Student: What surface does this nanobody cover on its target, an HD/PDEase domain-containing protein from Mucoromycota?

Tutor: A patch of helices and an adjoining loop, with a mix of acidic, polar and hydrophobic side chains. The structures and binding effects we discuss are computed estimates that only experiments could confirm.

Student: Here is the target: MGTDIITATQSMVADYMKSFDPSHDMHHIDRVRGLALDLADDLITRGNTIDLEIVELAALCHDVGDPKYYHGDITGGDIVESFLTQQGYDTGRANWVARIVNHVGFRKELAWDDTTDDPSQVHWRNNCLELFVVQDADKLDAIGAFGIMRCSAYSGKTNVALYDPKLDPIHHITKEQYEEQTVKKNGSAINHFHEKLLRLSSMLRTPKGKMMGKERHAFMELFLKQIDREYTMAC

And the starting nanobody: QVQLQESGGGLVQPGGSLRLSCAASGDTSSLLIRGWYRQSPGKQRELVATIIGVGNTEHVYSVKGRFTISRENAKNAWYLQMNSLKPEDTGVYYCHALTLNLRQSWGQGTQVTVSS

Folding the sequences together gives this model.
């Protein structure tokens, strides 16, 4: 009954993810949670008000409902909201966490259009700092050294080639094309860098996130140059 | 672990009504989301109606106004009331549950046939 909501949520997510591959495990969740709280602390030192509990819950839950592991019509946010309210969490705060979860992810952001989407939704997603830090933390863990390792692990899980010079990357990939590649498995780990990972740094929203993203992006560029050199030597 | 069993399907004339029942057994205290899906011939399974949440914070959703989902906590059961049925409603109807450990459970399905 008196279970702390953070502890209950950690336990639920750990159980949910226990059979997932290393690209989407509790270690990933723990890194995103730590990054999100660090970015939130930076925004607080800059004079902003941020609800750290909302940030922590949203970071813990951000991959709930990810289509890589879940196929259903009920959104990840709806699942999270139902869980939190069943644990006795305040219903308005549960809704807030659920809304953040439903906005986090590269795939979801590909569908955003500030000119045609509902104006109140556009206003919210462009002003919710708790969303910004979770979005940035998720992107930061997808790039740099861990991003390289995570991409390789997922490619192995899905039996996708690491490098295939016969496959060209899709420039300006759409949400539909991104989802189609998962079904057809016709991409490569290296093409995924060009289609998604090299774009993520430019999508960061917080000052500290942008700084960290620049460093991690530069590291990936060095990695990609090296892999091309090593391939050329072998071929 | 939760097990689900549907009942109440059958043959009905256009304009008629049917009430489907889903009985849940096992660890029913872990139920988070309760729903109904259907699969029409040659089509993919689709959501029909769902109850999301618990207690005073329940949210009920139905794709069609002719269909109503309800639940009965004492029996660990939920229902799909289908009114004004049309031939396009023909298909296999599955009850669906999501539990606290975020695992999905499905019934084996019950056939609903609406024919003139």

Tutor: We number each chain sequentially, without an antibody numbering scheme. Each round substitutes binder residues in the parent sequence, meaning the best design so far.

Student: Take Asn101 to Arg and Leu102 to Pro, in CDR3. Which binds more strongly, variant or parent?

Tutor: The parent is predicted to, so it stays. Neither has a reliable pose on the target. Proline restricts the backbone and might distort the loop, but that is conjecture.

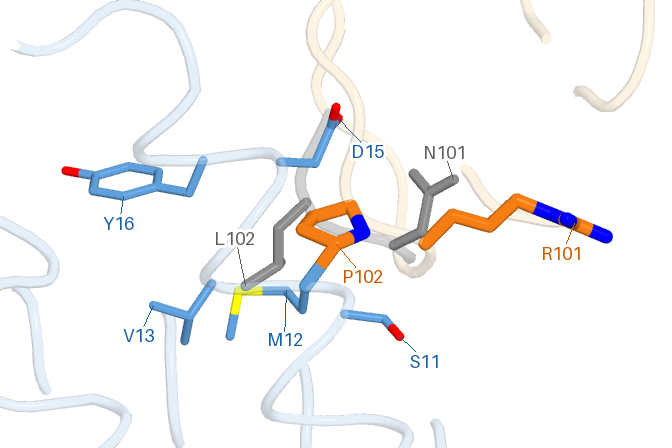
Leu102 to Pro and Asn101 to Arg near target Met12, Asp15 and Tyr16, with the old binder overlaid on the new pose, old side chains gray, new ones orange and target residues blue. Each close-up shows one of several predicted models, with close polar atoms joined by dashes; the description keeps to bonds found in a majority of the models.

Student: Are Leu32 to Phe and Ile33 to Met, in CDR1, harmful or helpful?

Tutor: Harmful, the prediction suggests. Both positions stay hydrophobic while changing shape, and with the placement still uncertain, I have no contacts to explain it.

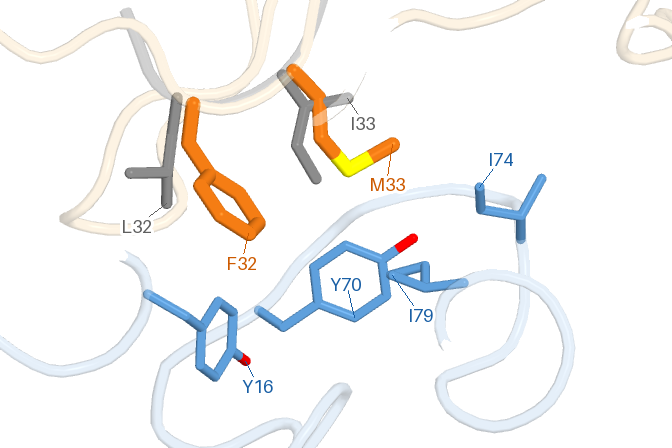
Leu32 to Phe and Ile33 to Met near target Tyr16, Tyr70, Ile74 and Ile79, with the old binder overlaid on the new pose.

Student: What affinity change is expected from Ser29 to Tyr with Leu32 to Phe?

Tutor: A predicted decrease. Aromatic rings can bury a lot of surface, but these two in CDR1 bring no dependable docking arrangement.

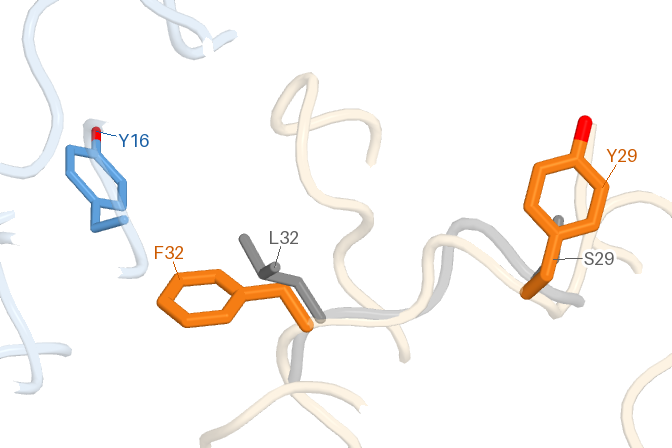
Leu32 to Phe and Ser29 to Tyr, with target Tyr16 and the old binder overlaid on the new pose.

Student: How does Leu32 to His with Gln104 to Leu stack up against the parent?

Tutor: Behind it in computed binding. CDR1 becomes more polar and CDR3 greasier, and the pose remains unsettled.

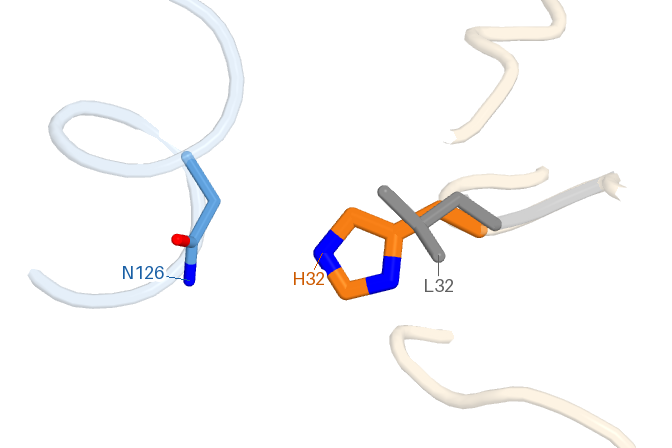
Leu32 to His, with target Asn126 and the old binder overlaid on the new pose.

Student: Do Leu32 to Val and Arg103 to Gln enhance binding?

Tutor: No, they reduce predicted binding. One shortens a CDR1 side chain and the other removes a CDR3 charge, but without a trustworthy pose I can't say which matters.

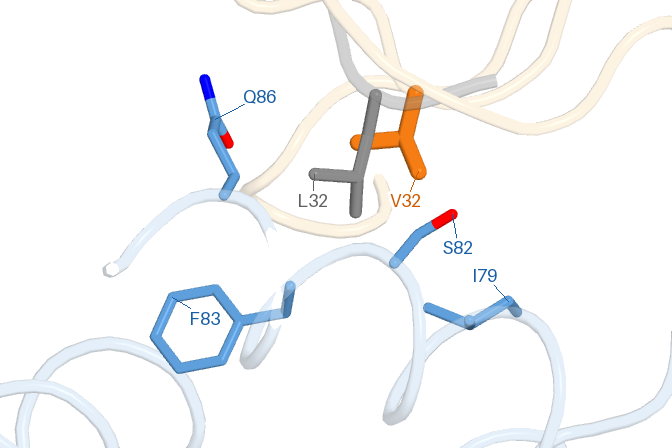
Leu32 to Val near target Ile79, Ser82, Phe83 and Gln86.

Student: Rank Leu32 to Gly, Ile33 to Glu, Leu100 to Ile and Leu102 to Thr, together, against the parent.

Tutor: The parent is expected to bind more strongly. The variant sheds hydrophobic surface from both loops and still has no clear placement. We keep the starting sequence.

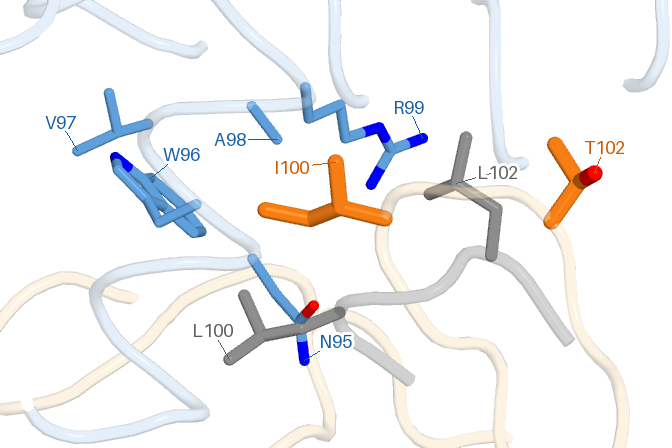
Leu102 to Thr and Leu100 to Ile near target Asn95, Trp96 and Arg99, with the old binder overlaid on the new pose.

Student: Do Val54 to Ile and Glu58 to Lys, in CDR2, harm or help?

Tutor: They help predicted binding greatly, and both carry forward. A credible pose now appears, with Lys58 forming a salt bridge to target Asp78 and Ile54 grazing target Thr85 and Gln86. The old glutamate would presumably repel that aspartate, so the charge reversal is a plausible cause, though it isn't tested alone.

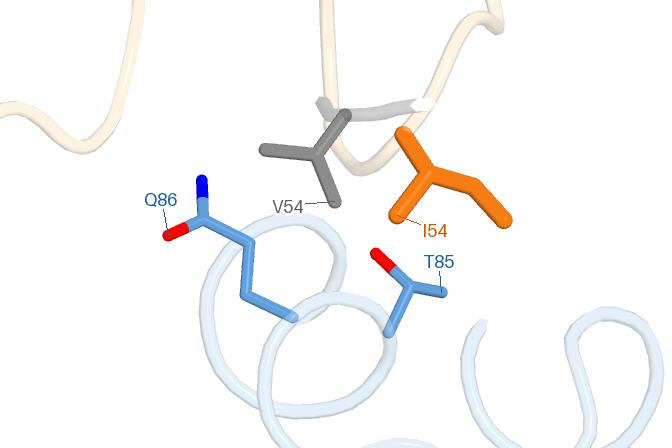
Val54 to Ile beside target Thr85 and Gln86.

Student: What should Ile52 to Asn, Asn56 to Lys, Asn101 to Arg and Gln104 to Glu do to affinity?

Tutor: Raise it, by the prediction, so all four join the parent sequence. Ile52 lay against target Asp78 and Glu81, acidic company for a hydrocarbon, whereas Asn52 hydrogen-bonds to target Ser82. Lys56 turns a faint contact with target Glu81 into a salt bridge, and Arg101 does likewise with target Asp15, although it sits near the like charge of target Lys18.

There are costs. Glu104 gives up a hydrogen bond to the backbone of target His71, and binder Tyr37 and Gly53 lose theirs to target Asp73 and Ser82. The better-matched charges may outweigh these.

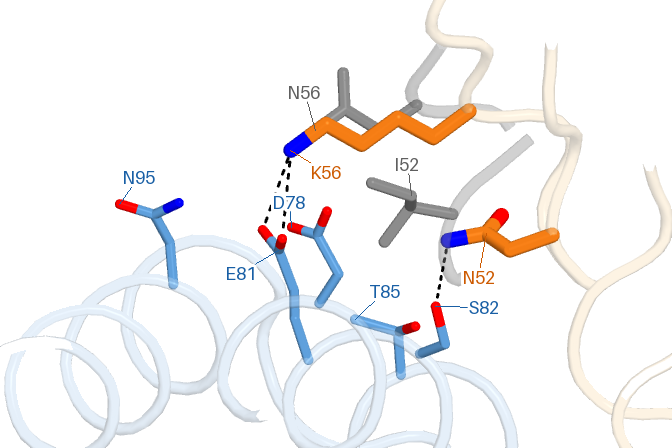
Ile52 to Asn and Asn56 to Lys near target Asp78, Glu81 and Ser82.

Student: Where do Leu31 to Ile, Asn52 to Ser and Ile54 to Thr leave us relative to the parent?

Tutor: Behind on predicted binding, so we drop them. Ser52, perhaps too short, only brushes target Ser82 and loses the hydrogen bond. Ile31 loses the backbone hydrogen bond Leu31 made to target Gln86. Thr54 still rests on target Thr85, so the lost bonds are the more visible suspects.

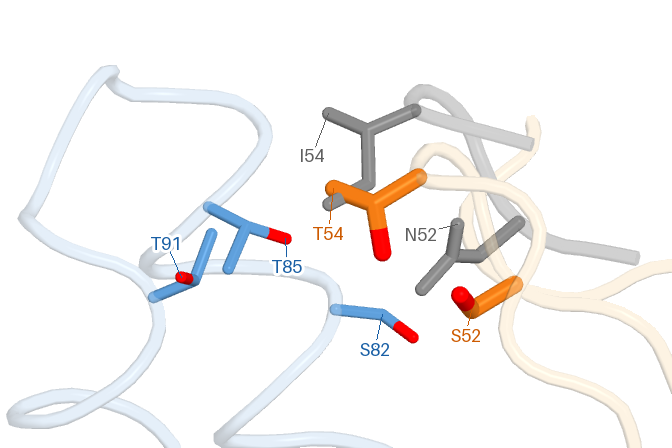
Ile54 to Thr and Asn52 to Ser near target Ser82, Thr85 and Thr91.

Student: Is binding enhanced by Leu98 to Val with Leu102 to Arg, in CDR3?

Tutor: No, modelled binding falls sharply, and the parent stays. Val98 keeps its contact with target Ile79. Arg102 keeps leucine's contacts with target Tyr16 and Ile79 and adds Tyr70, but putting a charge among such residues is probably costly. Binder Leu31 and Asn52 also lose their hydrogen bonds to the target.

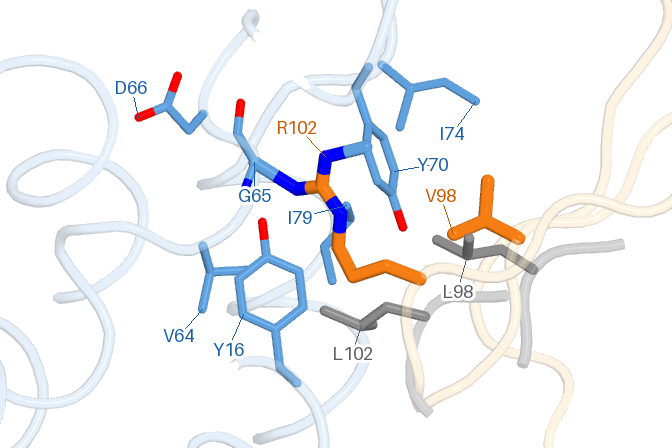
Leu102 to Arg and Leu98 to Val near target Tyr16, Tyr70, Ile74 and Ile79.

Student: Which is stronger, the parent or a variant with Leu100 to Val and Arg103 to Glu?

Tutor: The variant appears stronger in the prediction and becomes the parent. Arg103 sat near target Lys18, and Glu103 removes that like-charge pairing without making a lasting contact itself. Val100 trades packing on target Phe83 for light touches on Met12 and Gln86. Meanwhile binder Leu98 gains target Ile74 and binder Leu102 gains target Tyr70, though CDR1 loosens from target Gln86. Relieved repulsion and closer CDR3 packing could both contribute.

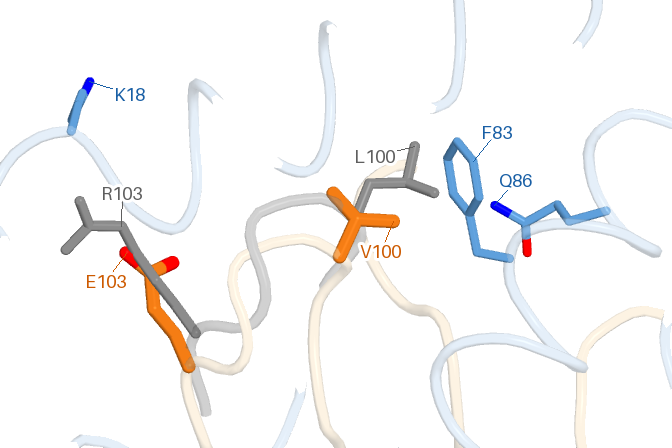
Leu100 to Val and Arg103 to Glu, with target Lys18, Phe83 and Gln86.

Student: Harmful or helpful: Asn52 to Gln, Lys58 to Arg, Leu98 to Trp and Leu102 to Ile?

Tutor: Very harmful to predicted binding, so none is kept. Gln52 touches target Ser82 without the hydrogen bond. Arg58, despite its charge, loses the salt bridge to target Asp78 and finds no stable partner. Trp98 adds target Tyr70, while Ile102 exchanges that tyrosine for target Met12. CDR1 gains backbone hydrogen bonds, but these apparently can't offset the losses in CDR2 or any crowding from tryptophan.

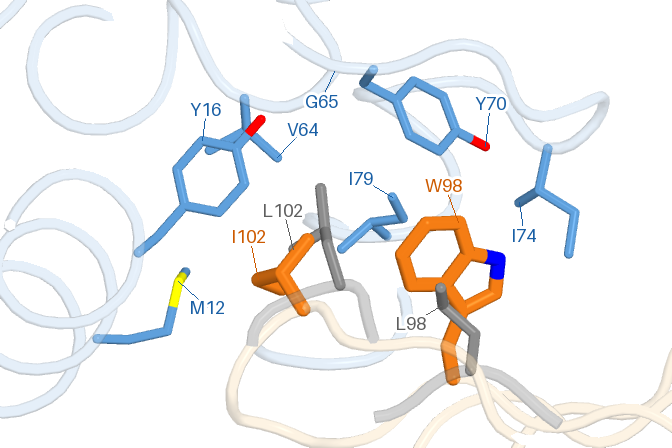
Leu102 to Ile and Leu98 to Trp near target Met12, Tyr16, Tyr70, Ile74 and Ile79.

Student: What is the expected affinity change for Asn52 to Thr, Ile54 to Val and Lys56 to Arg?

Tutor: A computed decrease, leaving the parent in place. Val54 still meets target Thr85, and Arg56 keeps the salt bridge to target Glu81, though with less packing. Thr52 lacks the hydrogen bond to target Ser82, as serine and glutamine did. This suggests that asparagine's particular reach matters.

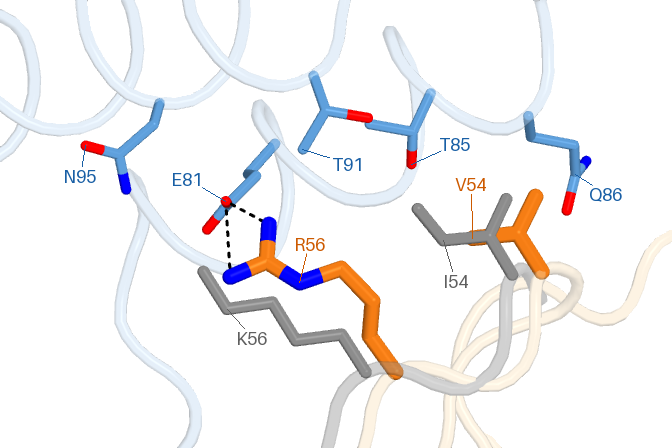
Lys56 to Arg and Ile54 to Val near target Glu81, Thr85 and Gln86.

Student: How does a variant with Leu31 to Ile, His96 to Phe and Leu102 to Val compare?

Tutor: It comes out ahead in predicted binding, and all three carry forward. At the base of CDR3, His96 hardly reached target Ile74, while Phe96 packs against it, a natural hydrophobic match. Val102 keeps target Tyr16, Tyr70 and Ile79, and position 31 only skims target Gln86 either way.

Binder Tyr37 regains its hydrogen bond to target Asp73, and binder Glu104 forms one to target Tyr70. Binder Ile33 and Thr50 leave target Ile74 and Arg101 loses its salt bridge, but a better fit along the target's loop seems to compensate.

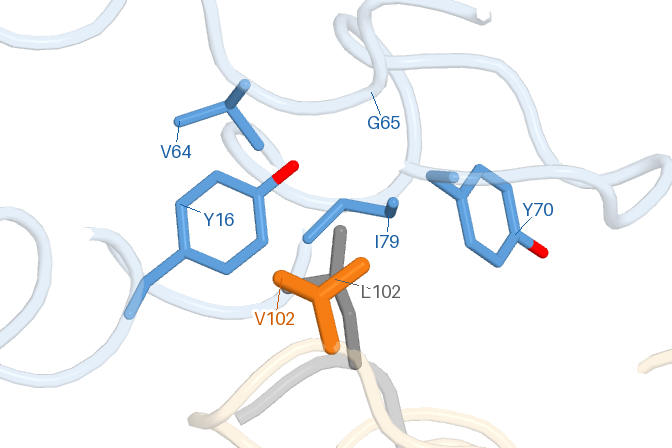
Leu102 to Val near target Tyr16, Tyr70 and Ile79.

Student: Do Ile31 to Leu and Glu104 to Val strengthen binding?

Tutor: No, they are predicted to weaken it, so we discard them. Leu31 recovers the backbone hydrogen bond to target Gln86. Val104, however, loses both the packing and the hydrogen bond that glutamate had with target Tyr70, which may be the greater sacrifice.

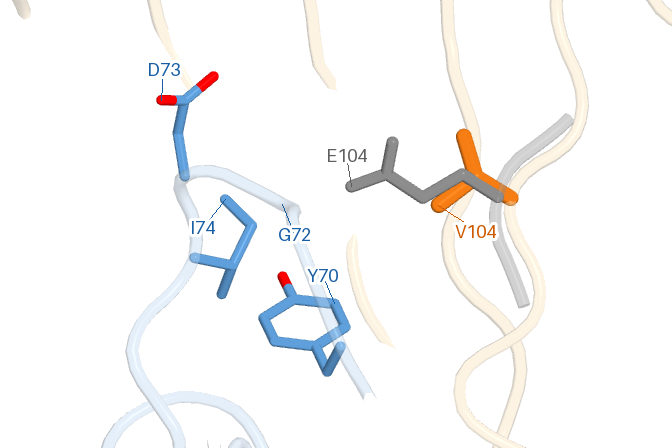
Glu104 to Val near target Tyr70, Gly72, Asp73 and Ile74.

Student: Rank Leu32 to Tyr, Asn52 to Thr, Ile54 to Gln and Lys56 to His against the parent.

Tutor: The parent is predicted to bind far more strongly. Leu32 packed on target Ser82 and Phe83. Tyr32 keeps Phe83, adds Gln86 and bonds to Ser82 through the backbone, and Gln54 stays on target Thr85. But Thr52 again loses the side chain's hold on target Ser82, and His56, shorter than lysine and usually neutral, loses the salt bridge to target Glu81. Those losses likely dominate, even though binder Arg101 bridges to target Asp15 again.

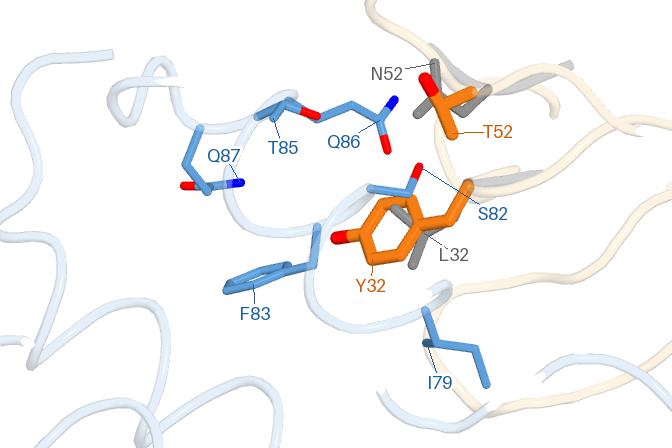
Leu32 to Tyr and Asn52 to Thr near target Ser82, Phe83, Thr85 and Gln86.

Student: Which design is best overall?

Tutor: The parent sequence formed when Ile31, Phe96 and Val102 came in. It is predicted to bind far better than the start, with a confidently modelled interface.

Its sequence is: QVQLQESGGGLVQPGGSLRLSCAASGDTSSILIRGWYRQSPGKQRELVATINGIGKTKHVYSVKGRFTISRENAKNAWYLQMNSLKPEDTGVYYCFALTVRVEESWGQGTQVTVSS

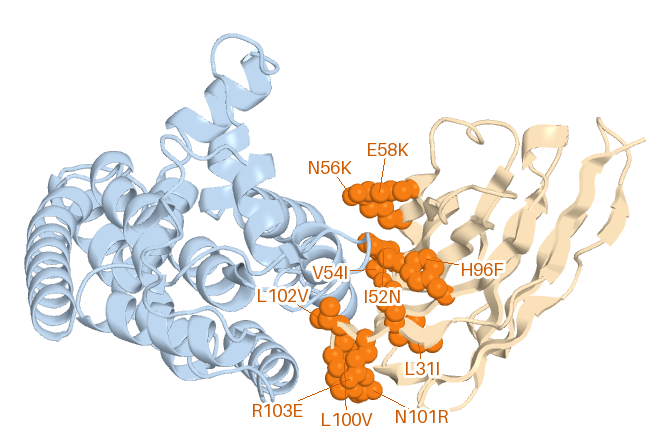
The whole final complex, with the target pale blue, the binder pale orange and side chains that differ from the start as orange spheres.

Student: So what does this target want from a binder?

Tutor: The substitutions all came in groups, so individual roles are inferred. In CDR2, the predictions favor Lys56 and Lys58 facing target Glu81 and Asp78, Asn52 hydrogen-bonding to target Ser82, and Ile54 resting on target Thr85.

In CDR3, they favor hydrophobic Phe96, Leu98 and Val102 over the patch formed by target Tyr16, Tyr70, Ile74 and Ile79. Binder Val100 and Leu32 cover target Phe83 in the final model, and binder Arg101 lies against target Asp15. Binder Glu104 and framework Tyr37 supply hydrogen bonds to target Tyr70 and Asp73.

They disfavor designs that replace Asn52, even conservatively, or give up either CDR2 salt bridge or the bond from Glu104. They also suggest avoiding a charge at binder position 102, and a positive side chain at 103, next to target Lys18.